# Substitutions in a minibinder against nucleoside 2-deoxyribosyltransferase

The target was a nucleoside 2-deoxyribosyltransferase from Bacillales, an enzyme that transfers deoxyribose between nucleobases. Its site comprised several loops and adjoining helices, mixing hydrophobic, polar and charged side chains.

Target sequence: MKFYVASSFQNINQVRTLTNRLTQMGWQLTYDWTLNERVDSAEELQRIGLLEKAAIEDSELVLIVLPGGKGTHVELGLAIAGKKKIILYAPDCEMMDIEFSTTFYHLPEIEKCFGSIEMCIDKVKFIFPS

Starting 78-residue minibinder: VHYYYESPEEFRFFKDMFLHFFEFFPHLFSGHVTEDQFREFLRHHPEFGHPPPSLPEGISDRELFERFKDFIRRYDYR

Computed backbone of the complex, before any changes:
């Protein structure tokens, strides 16, 4: 399974836990943006954006780890438009409340998971059994 | 100017602060950090009250907060 994880740098430890567990299952991460460091120019942003766009296009599954920033939400949009399989994870279901969510979180094609990152991993294994 | 980050020492300081801050407030969007939340964070993480020497001596909590917000905007492009 080729997969991509969309999230903010604030969730880097959860994202790394998720990606490590899925790659141990034999799945292929399409791009690891957690290895990116300092970005000092618009040219570097463009280079990264092209890699991220291509990686989402190459993916079968896109996992959204909330809370996300502006780039995360663009990537959710790319996944929806590309008809990718989508799992949207949040630590707490309150992230779906009107105060914290956007209309796109509530699309019926998006599978939702709440709680620990381990519960998210378990749900991914249930939906996509090897 | 907007594309220049802090010294390597300052970058590590604010990156560590960023990671610890959002472990402390895990549901908070990075764009919605308040000064009250920042001050509460410093009370629980006093190590971040001693910034590296490249920052102004005697920097106030408010100025440190403003620099932290600037760091978030540049670092968390996601």
């Amino acid at each position: 399974m080729k997969f991509y994880v969309a999230s903010s740098f604030q969730n880097i430890n959860q994202v790394r836990t998720l990606t490590n567990r899925l790659t141990q299952m034999g799945w292929q991460l399409t791009y690891d943006w957690t290895l990116n460091e300092r970005v000092d120019s618009a040219e570097e942003l463009q280079r990264i954006g092209l890699l991220e766009k291509a990686a989402i296009e190459d993916s079968e599954l896109v996992l959204i780890v909330l809370p996300g920033g502006k780039g995360t939400h663009v990537e959710l949009g790319l996944a929806i438009a590309g008809k990718k399989k989508i799992i949207l994870y949040a630590p707490d279901c309150e992230m779906m409340d009107i105060e914290f969510s956007t209309t796109f979180y509530h699309l019926p094609e998006i599978e939702k998971c709440f709680g620990s990152i381990e519960m998210c991993i378990d749900k991914v294994k249930f939906i996509f059994p090897s | 100017v907007h594309y220049y980050y802090e010294s390597p020492e300052e970058f590590r300081f604010f990156k560590d602060m960023f990671l610890h801050f959002f472990e402390f407030f895990p549901h908070l969007f990075s764009g919605h950090v308040t000064e009250d939340q920042f001050r509460e964070f410093l009370r629980h993480h006093p190590e971040f009250g001693h910034p590296p020497p490249s920052l102004p001596e005697g920097i106030s909590d408010r100025e440190l907060f403003e620099r932290f917000k600037d760091f978030i905007r540049r670092y968390d492009y996601r």

The starting binder placed its C-terminal residues among target Ser8, Phe9, Trp33 and Glu52, with helix 1 beside target Phe9 and Gln10 and its N-terminal loop along target Arg38 to Ser41. All structures and binding outcomes described here were computed, and none was measured. Each variant was made from, and compared with, the best design so far, called the parent.

## Lys15→Asn and Tyr77→Phe

Binder Lys15, in helix 1, formed a salt bridge with target Glu37. Binder Tyr77, in the C-terminal loop, lay against target Phe9, Val39, Leu45 and Ile48 and hydrogen-bonded to Asn36.

The pair was a predicted loss for binding, and the variant could not be placed reliably. Removing the charge or the hydroxyl may have cost a polar contact, but their effects were not separated.

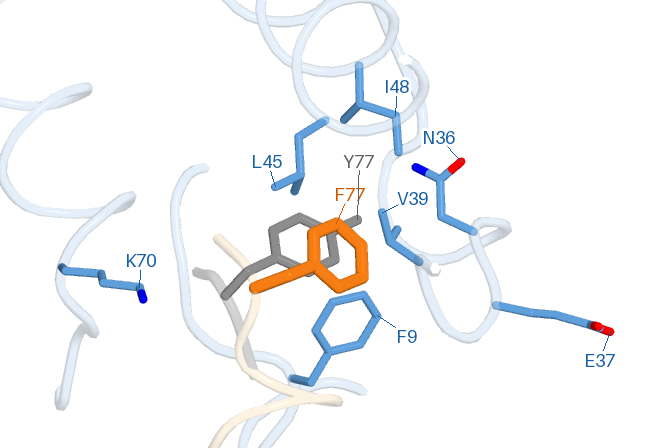
Tyr77→Phe near target Phe9, Asn36 and Ile48, with the old side chain gray, the new one orange and target residues blue. Throughout, dashed lines are the polar contacts of just the one model drawn; the description keeps to bonds found in a majority of the models.

## Tyr5→Phe and Asp76→Arg

Binder Tyr5, in the N-terminal loop, contacted target Arg38 to Asp40 and hydrogen-bonded to the Val39 backbone. Near the other terminus, binder Asp76 hydrogen-bonded to target Ser8 and the Phe9 backbone.

With these substitutions, predicted binding weakened sharply, leaving no dependable model of the complex. Neither new side chain could reproduce the original hydrogen bonding, so either might have been responsible.

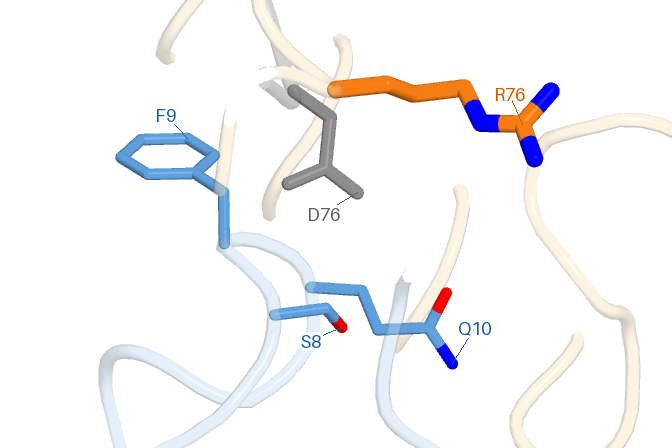
Asp76→Arg beside target Ser8, Phe9 and Gln10.

## Tyr75→Phe

Binder Tyr75, in helix 3, rested against target Phe9. Modelled binding held about steady versus the parent, which was retained. Phenylalanine made the same contact, suggesting that the hydroxyl contributed little.

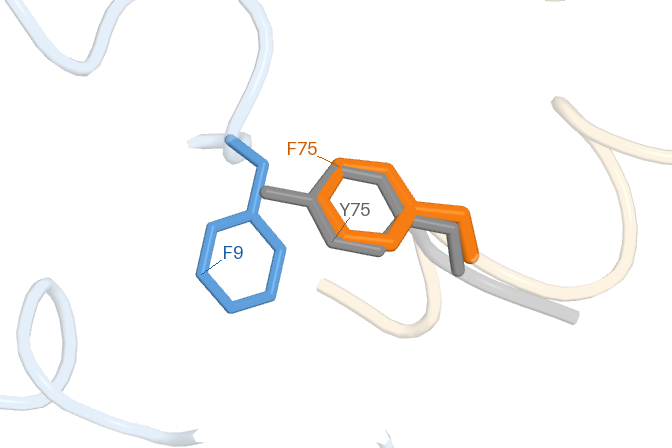
Tyr75→Phe beside target Phe9.

## Leu19→Tyr

Binder Leu19, in helix 1, only grazed target Phe9 and Ile12. Leu19→Tyr was a predicted gain for binding and was carried forward. The tyrosine settled against target Ile12, probably because its longer side chain spanned a gap that leucine had left open.

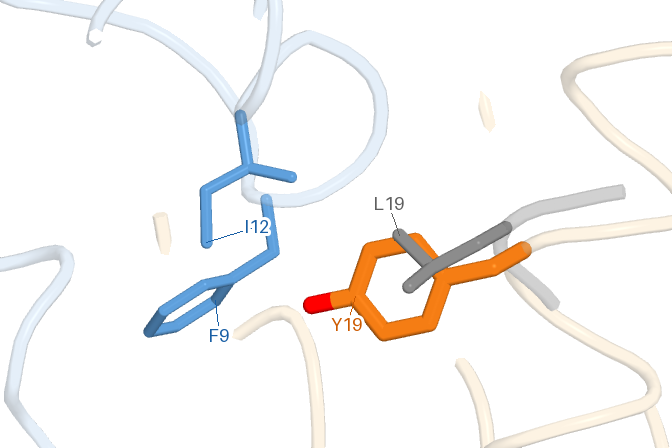
Leu19→Tyr with target Phe9 and Ile12.

## His27→Phe and Asp76→Ala

Binder loop residue His27 touched target Pro91 and Asp92, while binder Asp76 hydrogen-bonded to target Ser8 and the Phe9 backbone.

With both replaced, computed binding weakened greatly, and the binder's placement became uncertain. Loss of the aspartate's hydrogen bonds was a plausible cause, although the less polar ring at position 27 could also have contributed.

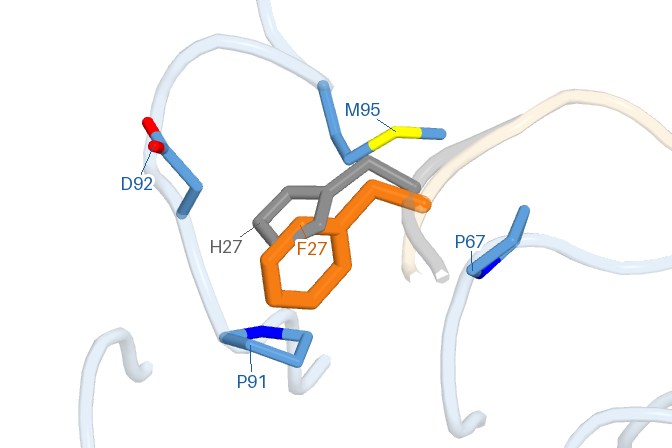
His27→Phe near target Pro67, Pro91, Asp92 and Met95.

## Phe29→Pro

Binder Phe29, in the loop after helix 1, contacted target Pro67 and Gly68. Predicted binding improved over the parent, and the substitution was kept.

Proline lay against target Pro67 and Phe100, and the backbone of binder Arg73 gained a hydrogen bond to target Lys70. The compact, conformationally restricted ring may have shaped the loop to suit this hydrophobic patch.

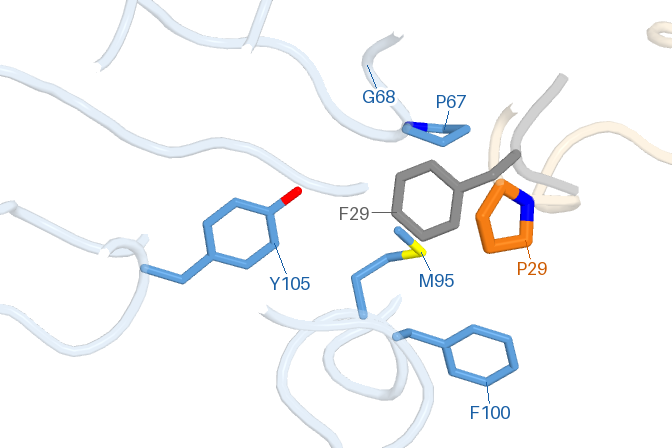
Phe29→Pro among target Pro67, Gly68, Met95 and Phe100.

## Asp76→Glu and Arg78→Ala

Binder Asp76 hydrogen-bonded to target Ser8 and Phe9. The binder's terminal Arg78 contacted target Ser8, Phe9 and Trp33, formed salt bridges with Glu52 and Glu75, and hydrogen-bonded to the Ser7 backbone. Its own backbone bonded to target Gly69, Gly71 and Thr72.

The combination was a large predicted loss for binding. Glutamate preserved the aspartate's hydrogen bonds, but alanine touched only target Trp33. Binder Tyr77 also switched its hydrogen bond from target Asn36 to the Glu37 backbone. An underfilled pocket around the alanine was a likely explanation, though a cost from the longer glutamate was not excluded.

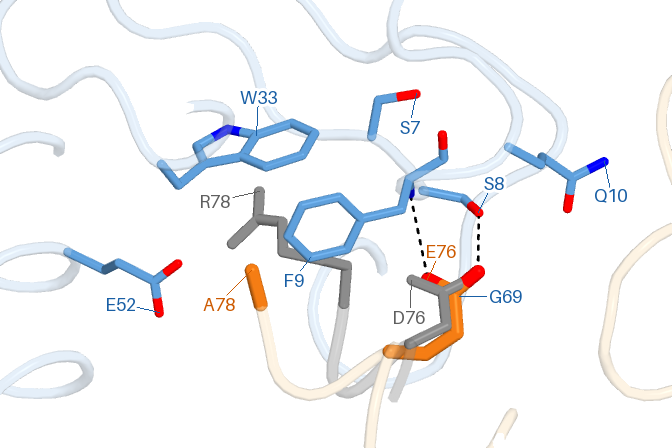
Arg78→Ala and Asp76→Glu with target Ser8, Phe9, Trp33 and Glu52.

## Tyr3→Val and Phe18→Glu

Binder loop residue Tyr3 had no persistent target contact in this parent, whereas binder Phe18, in helix 1, lay against target Phe9 and Gln10.

With this pair, modelled binding weakened severely, and no reliable arrangement emerged. Placing a carboxylate against the target's aromatic ring seemed the likelier cause, but the variant did not isolate it.

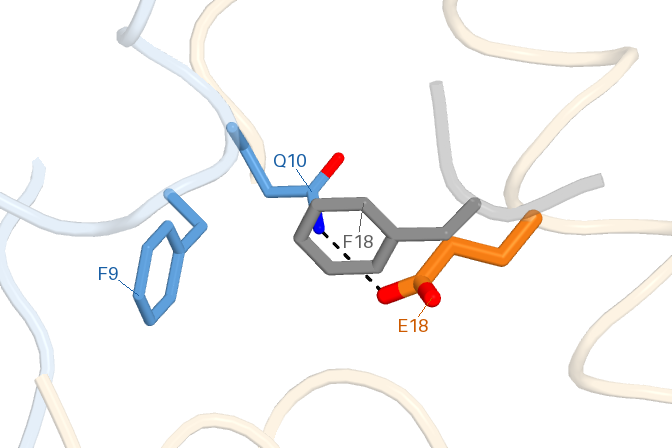
Phe18→Glu beside target Phe9 and Gln10.

## Val1→Thr

Val1, at the binder's N terminus, made no lasting contact with the target. Computed binding was essentially level with the parent, and the substitution was not kept. Threonine likewise found no stable partner. The hydrogen bond from binder Arg73 to target Lys70 disappeared, suggesting that it mattered little.

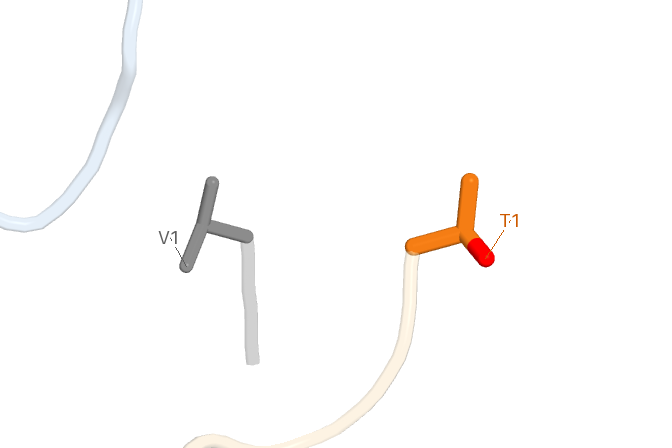
Val1→Thr, with the old binder overlaid on the new pose and no target residue near enough to draw.

## Phe18→Leu and Arg78→Leu

Binder Phe18 covered target Phe9 and Gln10, and binder Arg78 occupied the pocket by target Trp33, pairing with Glu52 and Glu75.

The double substitution was a major predicted loss for binding, with no trustworthy pose from which to read contacts. Reduced aromatic packing in helix 1, a poor fit in the terminal pocket, or both could have accounted for it.

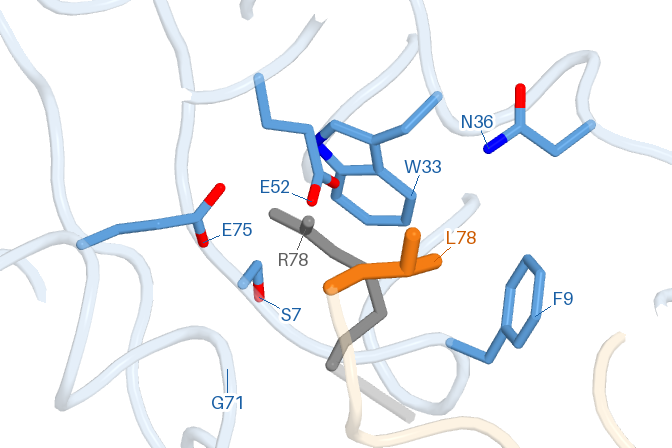
Arg78→Leu among target Phe9, Trp33, Glu52 and Glu75.

## Gly49→Pro and Tyr77→Trp

Binder Gly49 sat in a loop without sustained target contact. Binder Tyr77 lay among target Phe9, Val39, Leu45 and Ile48 and hydrogen-bonded to Asn36.

With these substitutions, predicted binding held roughly steady, and the parent was retained. Tryptophan kept the hydrophobic contacts and touched target Asn36 and Glu52, but lacked the hydrogen bond, while binder Pro29 lost contact with target Phe100. A larger ring appeared to fit, without net benefit in this pairing.

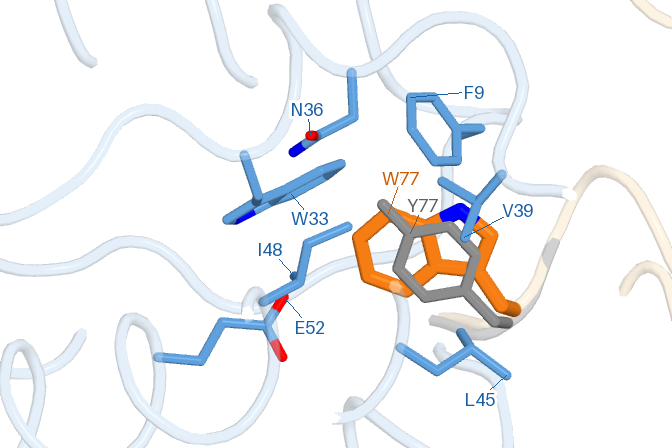
Tyr77→Trp with target Phe9, Asn36, Val39, Leu45, Ile48 and Glu52.

## Gly58→Asp

Binder Gly58, another loop residue, had no regular partner on the target. Modelled binding stayed close to that of the parent, and the substitution was dropped. Aspartate did not engage the target either. Contacts from binder Pro29 to target Phe100 and from binder Arg73 to target Lys70 lapsed without evident cost.

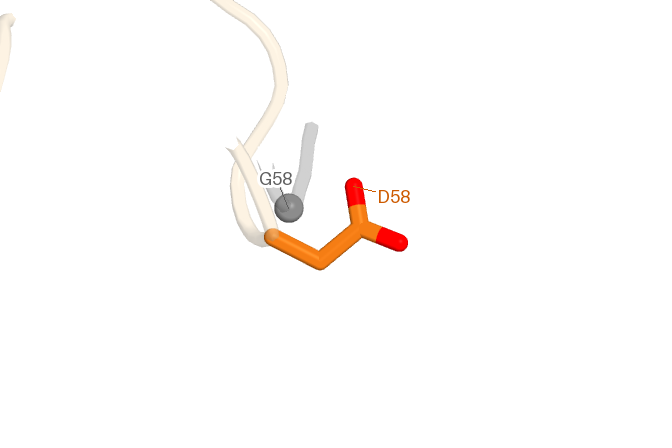
Gly58→Asp, with no target residue close enough to show.

## Arg78→Tyr

Binder Arg78 combined packing against target Ser8, Phe9 and Trp33 with salt bridges and backbone hydrogen bonds. Arg78→Tyr was a large predicted loss for binding, and the complex could not be modelled with confidence. The broad, rigid ring may have fitted the pocket too poorly to compensate for the lost polar interactions.

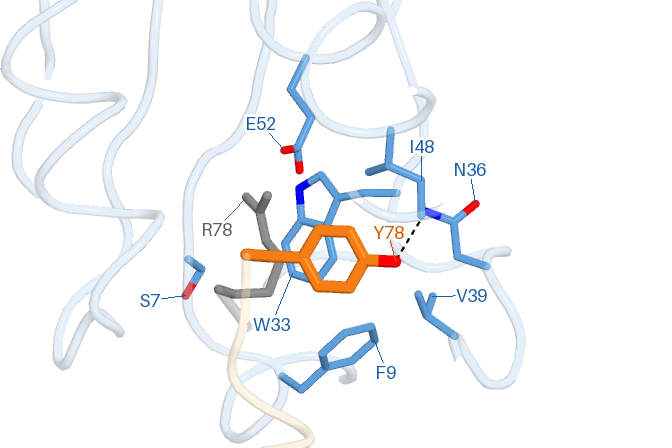
Arg78→Tyr near target Ser7, Phe9, Trp33 and Glu52.

## Phe18→Asp

Binder Phe18 presented its ring to target Phe9 and Gln10. With aspartate there, computed binding weakened drastically, and the binder had no well-defined placement. This single substitution agreed with the paired glutamate and leucine variants, suggesting that the patch favored a large aromatic surface. Aspartate's low helix propensity may have added to the cost.

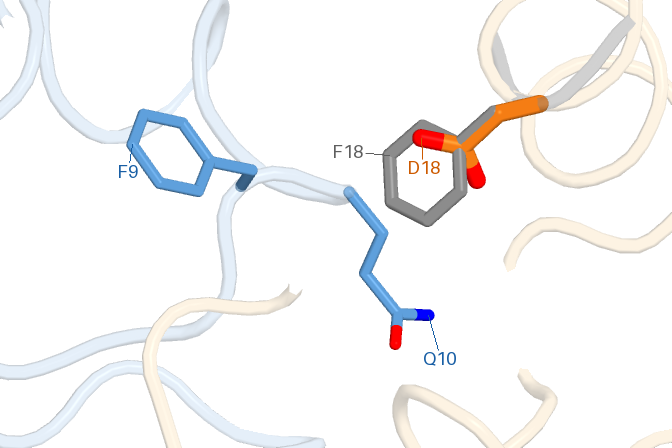
Phe18→Asp beside target Phe9 and Gln10, with the variant overlaid on the earlier design's pose.

## Phe11→Asp and His27→Phe

Binder Phe11, in helix 1, leaned on target Arg38, and binder His27 touched target Pro91. Predicted binding deteriorated sharply versus the parent.

The aspartate formed a salt bridge with target Arg38, and the new phenylalanine contacted target Pro91 and Asp92. However, binder Lys15 and Arg73 lost their respective links to target Glu37 and Lys70. The new ion pair may have been a poor replacement for aromatic packing, but both variants containing His27→Phe fared badly, so the cause remained unresolved.

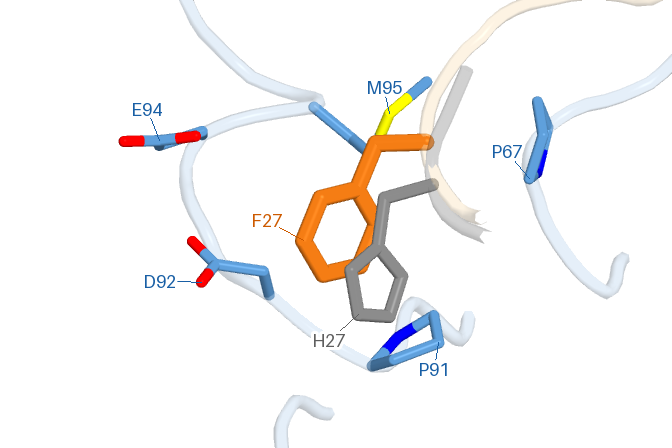
His27→Phe with target Pro91, Asp92, Glu94 and Met95.

## Val1→Gln and Tyr4→His

Neither Val1 nor Tyr4, in the binder's N-terminal loop, consistently touched the target. The pair was a predicted gain for binding, and both were carried forward.

Glutamine only brushed target Ala42, and histidine made no stable contact. Nearby, binder Tyr3 gained packing against target Ser41, and binder Tyr5 against target Asp40. The benefit may therefore have come from repositioning the loop, and could not be assigned to either substitution.

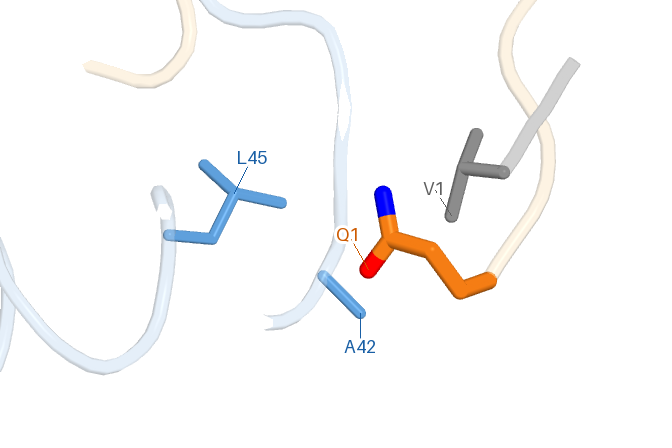
Val1→Gln near target Ala42 and Leu45, with the old binder overlaid on the new pose.

## Glu6→Leu and Arg78→Ile

Binder loop residue Glu6 hydrogen-bonded through its backbone to target Arg38. Binder Arg78 still filled the terminal pocket, with its hydrogen bonds and its salt bridges to target Glu52 and Glu75.

With these substitutions, modelled binding improved, and the variant became the parent. Leucine kept the backbone bond. Isoleucine nestled against target Ser8, Phe9, Trp33 and Glu52 without the arginine's polar network. Binder Tyr77 gained a hydrogen bond to the target Glu37 backbone, while binder Tyr3 and Tyr5 lost packing around target Asp40 and Ser41.

The β-branched isoleucine may have matched the pocket better than alanine, leucine or tyrosine, although alanine and leucine had also been paired with other substitutions. Alternatively, removing binder Glu6's charge near an acidic target loop may have supplied the gain.

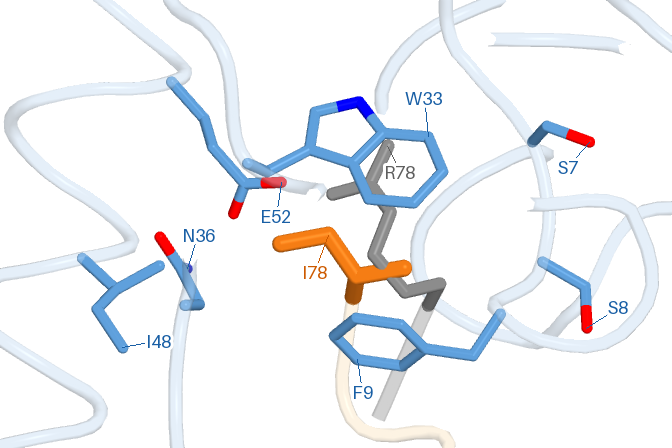
Arg78→Ile among target Ser8, Phe9, Trp33 and Glu52.

## Phe22→Gln

Binder Phe22, in helix 1, rested on target Gln10. Computed binding fell far below that of the parent, and no credible pose was obtained. Although its partner was polar, the ring probably provided a flat packing surface that a flexible glutamine could not.

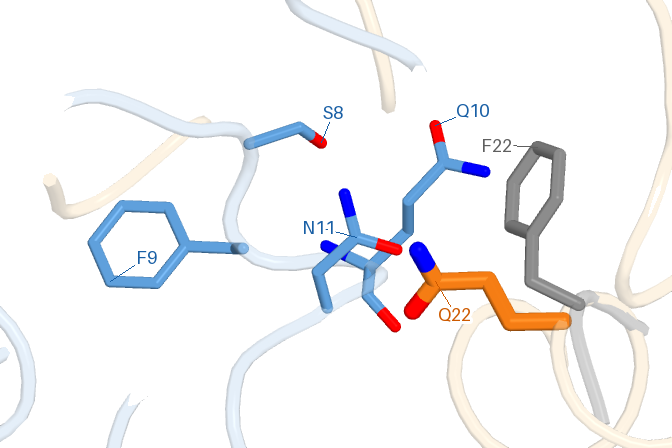
Phe22→Gln near target Phe9, Gln10 and Asn11, with the variant overlaid on the earlier design's pose.

## The final design

The best design carried Val1→Gln, Tyr4→His, Glu6→Leu, Leu19→Tyr, Phe29→Pro and Arg78→Ile. It was predicted to bind far better than the starting design, and its interface was modelled with confidence.

Final sequence: QHYHYLSPEEFRFFKDMFYHFFEFFPHLPSGHVTEDQFREFLRHHPEFGHPPPSLPEGISDRELFERFKDFIRRYDYI

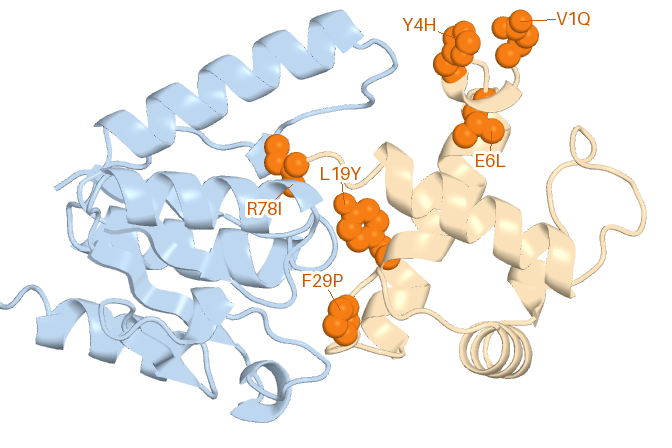
The whole final complex, with the target pale blue, the binder pale orange and side chains that differ from the start as orange spheres.

## What the predictions favored

The modelled interface centered on target Ser8, Phe9 and Gln10, held between the binder's first helix and its C terminus. On that helix, the predictions favored aromatic side chains: Phe18 against target Phe9 and Gln10, Phe22 against target Gln10, and Tyr19 reaching target Ile12. In the following binder loop, proline was preferred to phenylalanine at position 29, where it ultimately contacted target Pro67, Met95 and Phe100.

Near the binder's C terminus, position 75 accepted tyrosine or phenylalanine. Paired substitutions supported, less directly, a short hydrogen-bond acceptor such as aspartate at 76 and a large aromatic residue, tyrosine or tryptophan, at 77. Position 78 accommodated arginine with its polar network or, alongside Leu6, isoleucine with packing alone, so salt bridges in that pocket appeared dispensable.

The predictions argued most clearly against replacing binder Phe18 or Phe22 with acidic or polar side chains, and against tyrosine at 78. Variants that replaced Asp76, put alanine or leucine at 78, or introduced Asp11 or Phe27 were also strongly disfavored, though only tested in pairs. Binder positions without direct contacts mostly made little difference, apart from the N-terminal pairing of Gln1 and His4.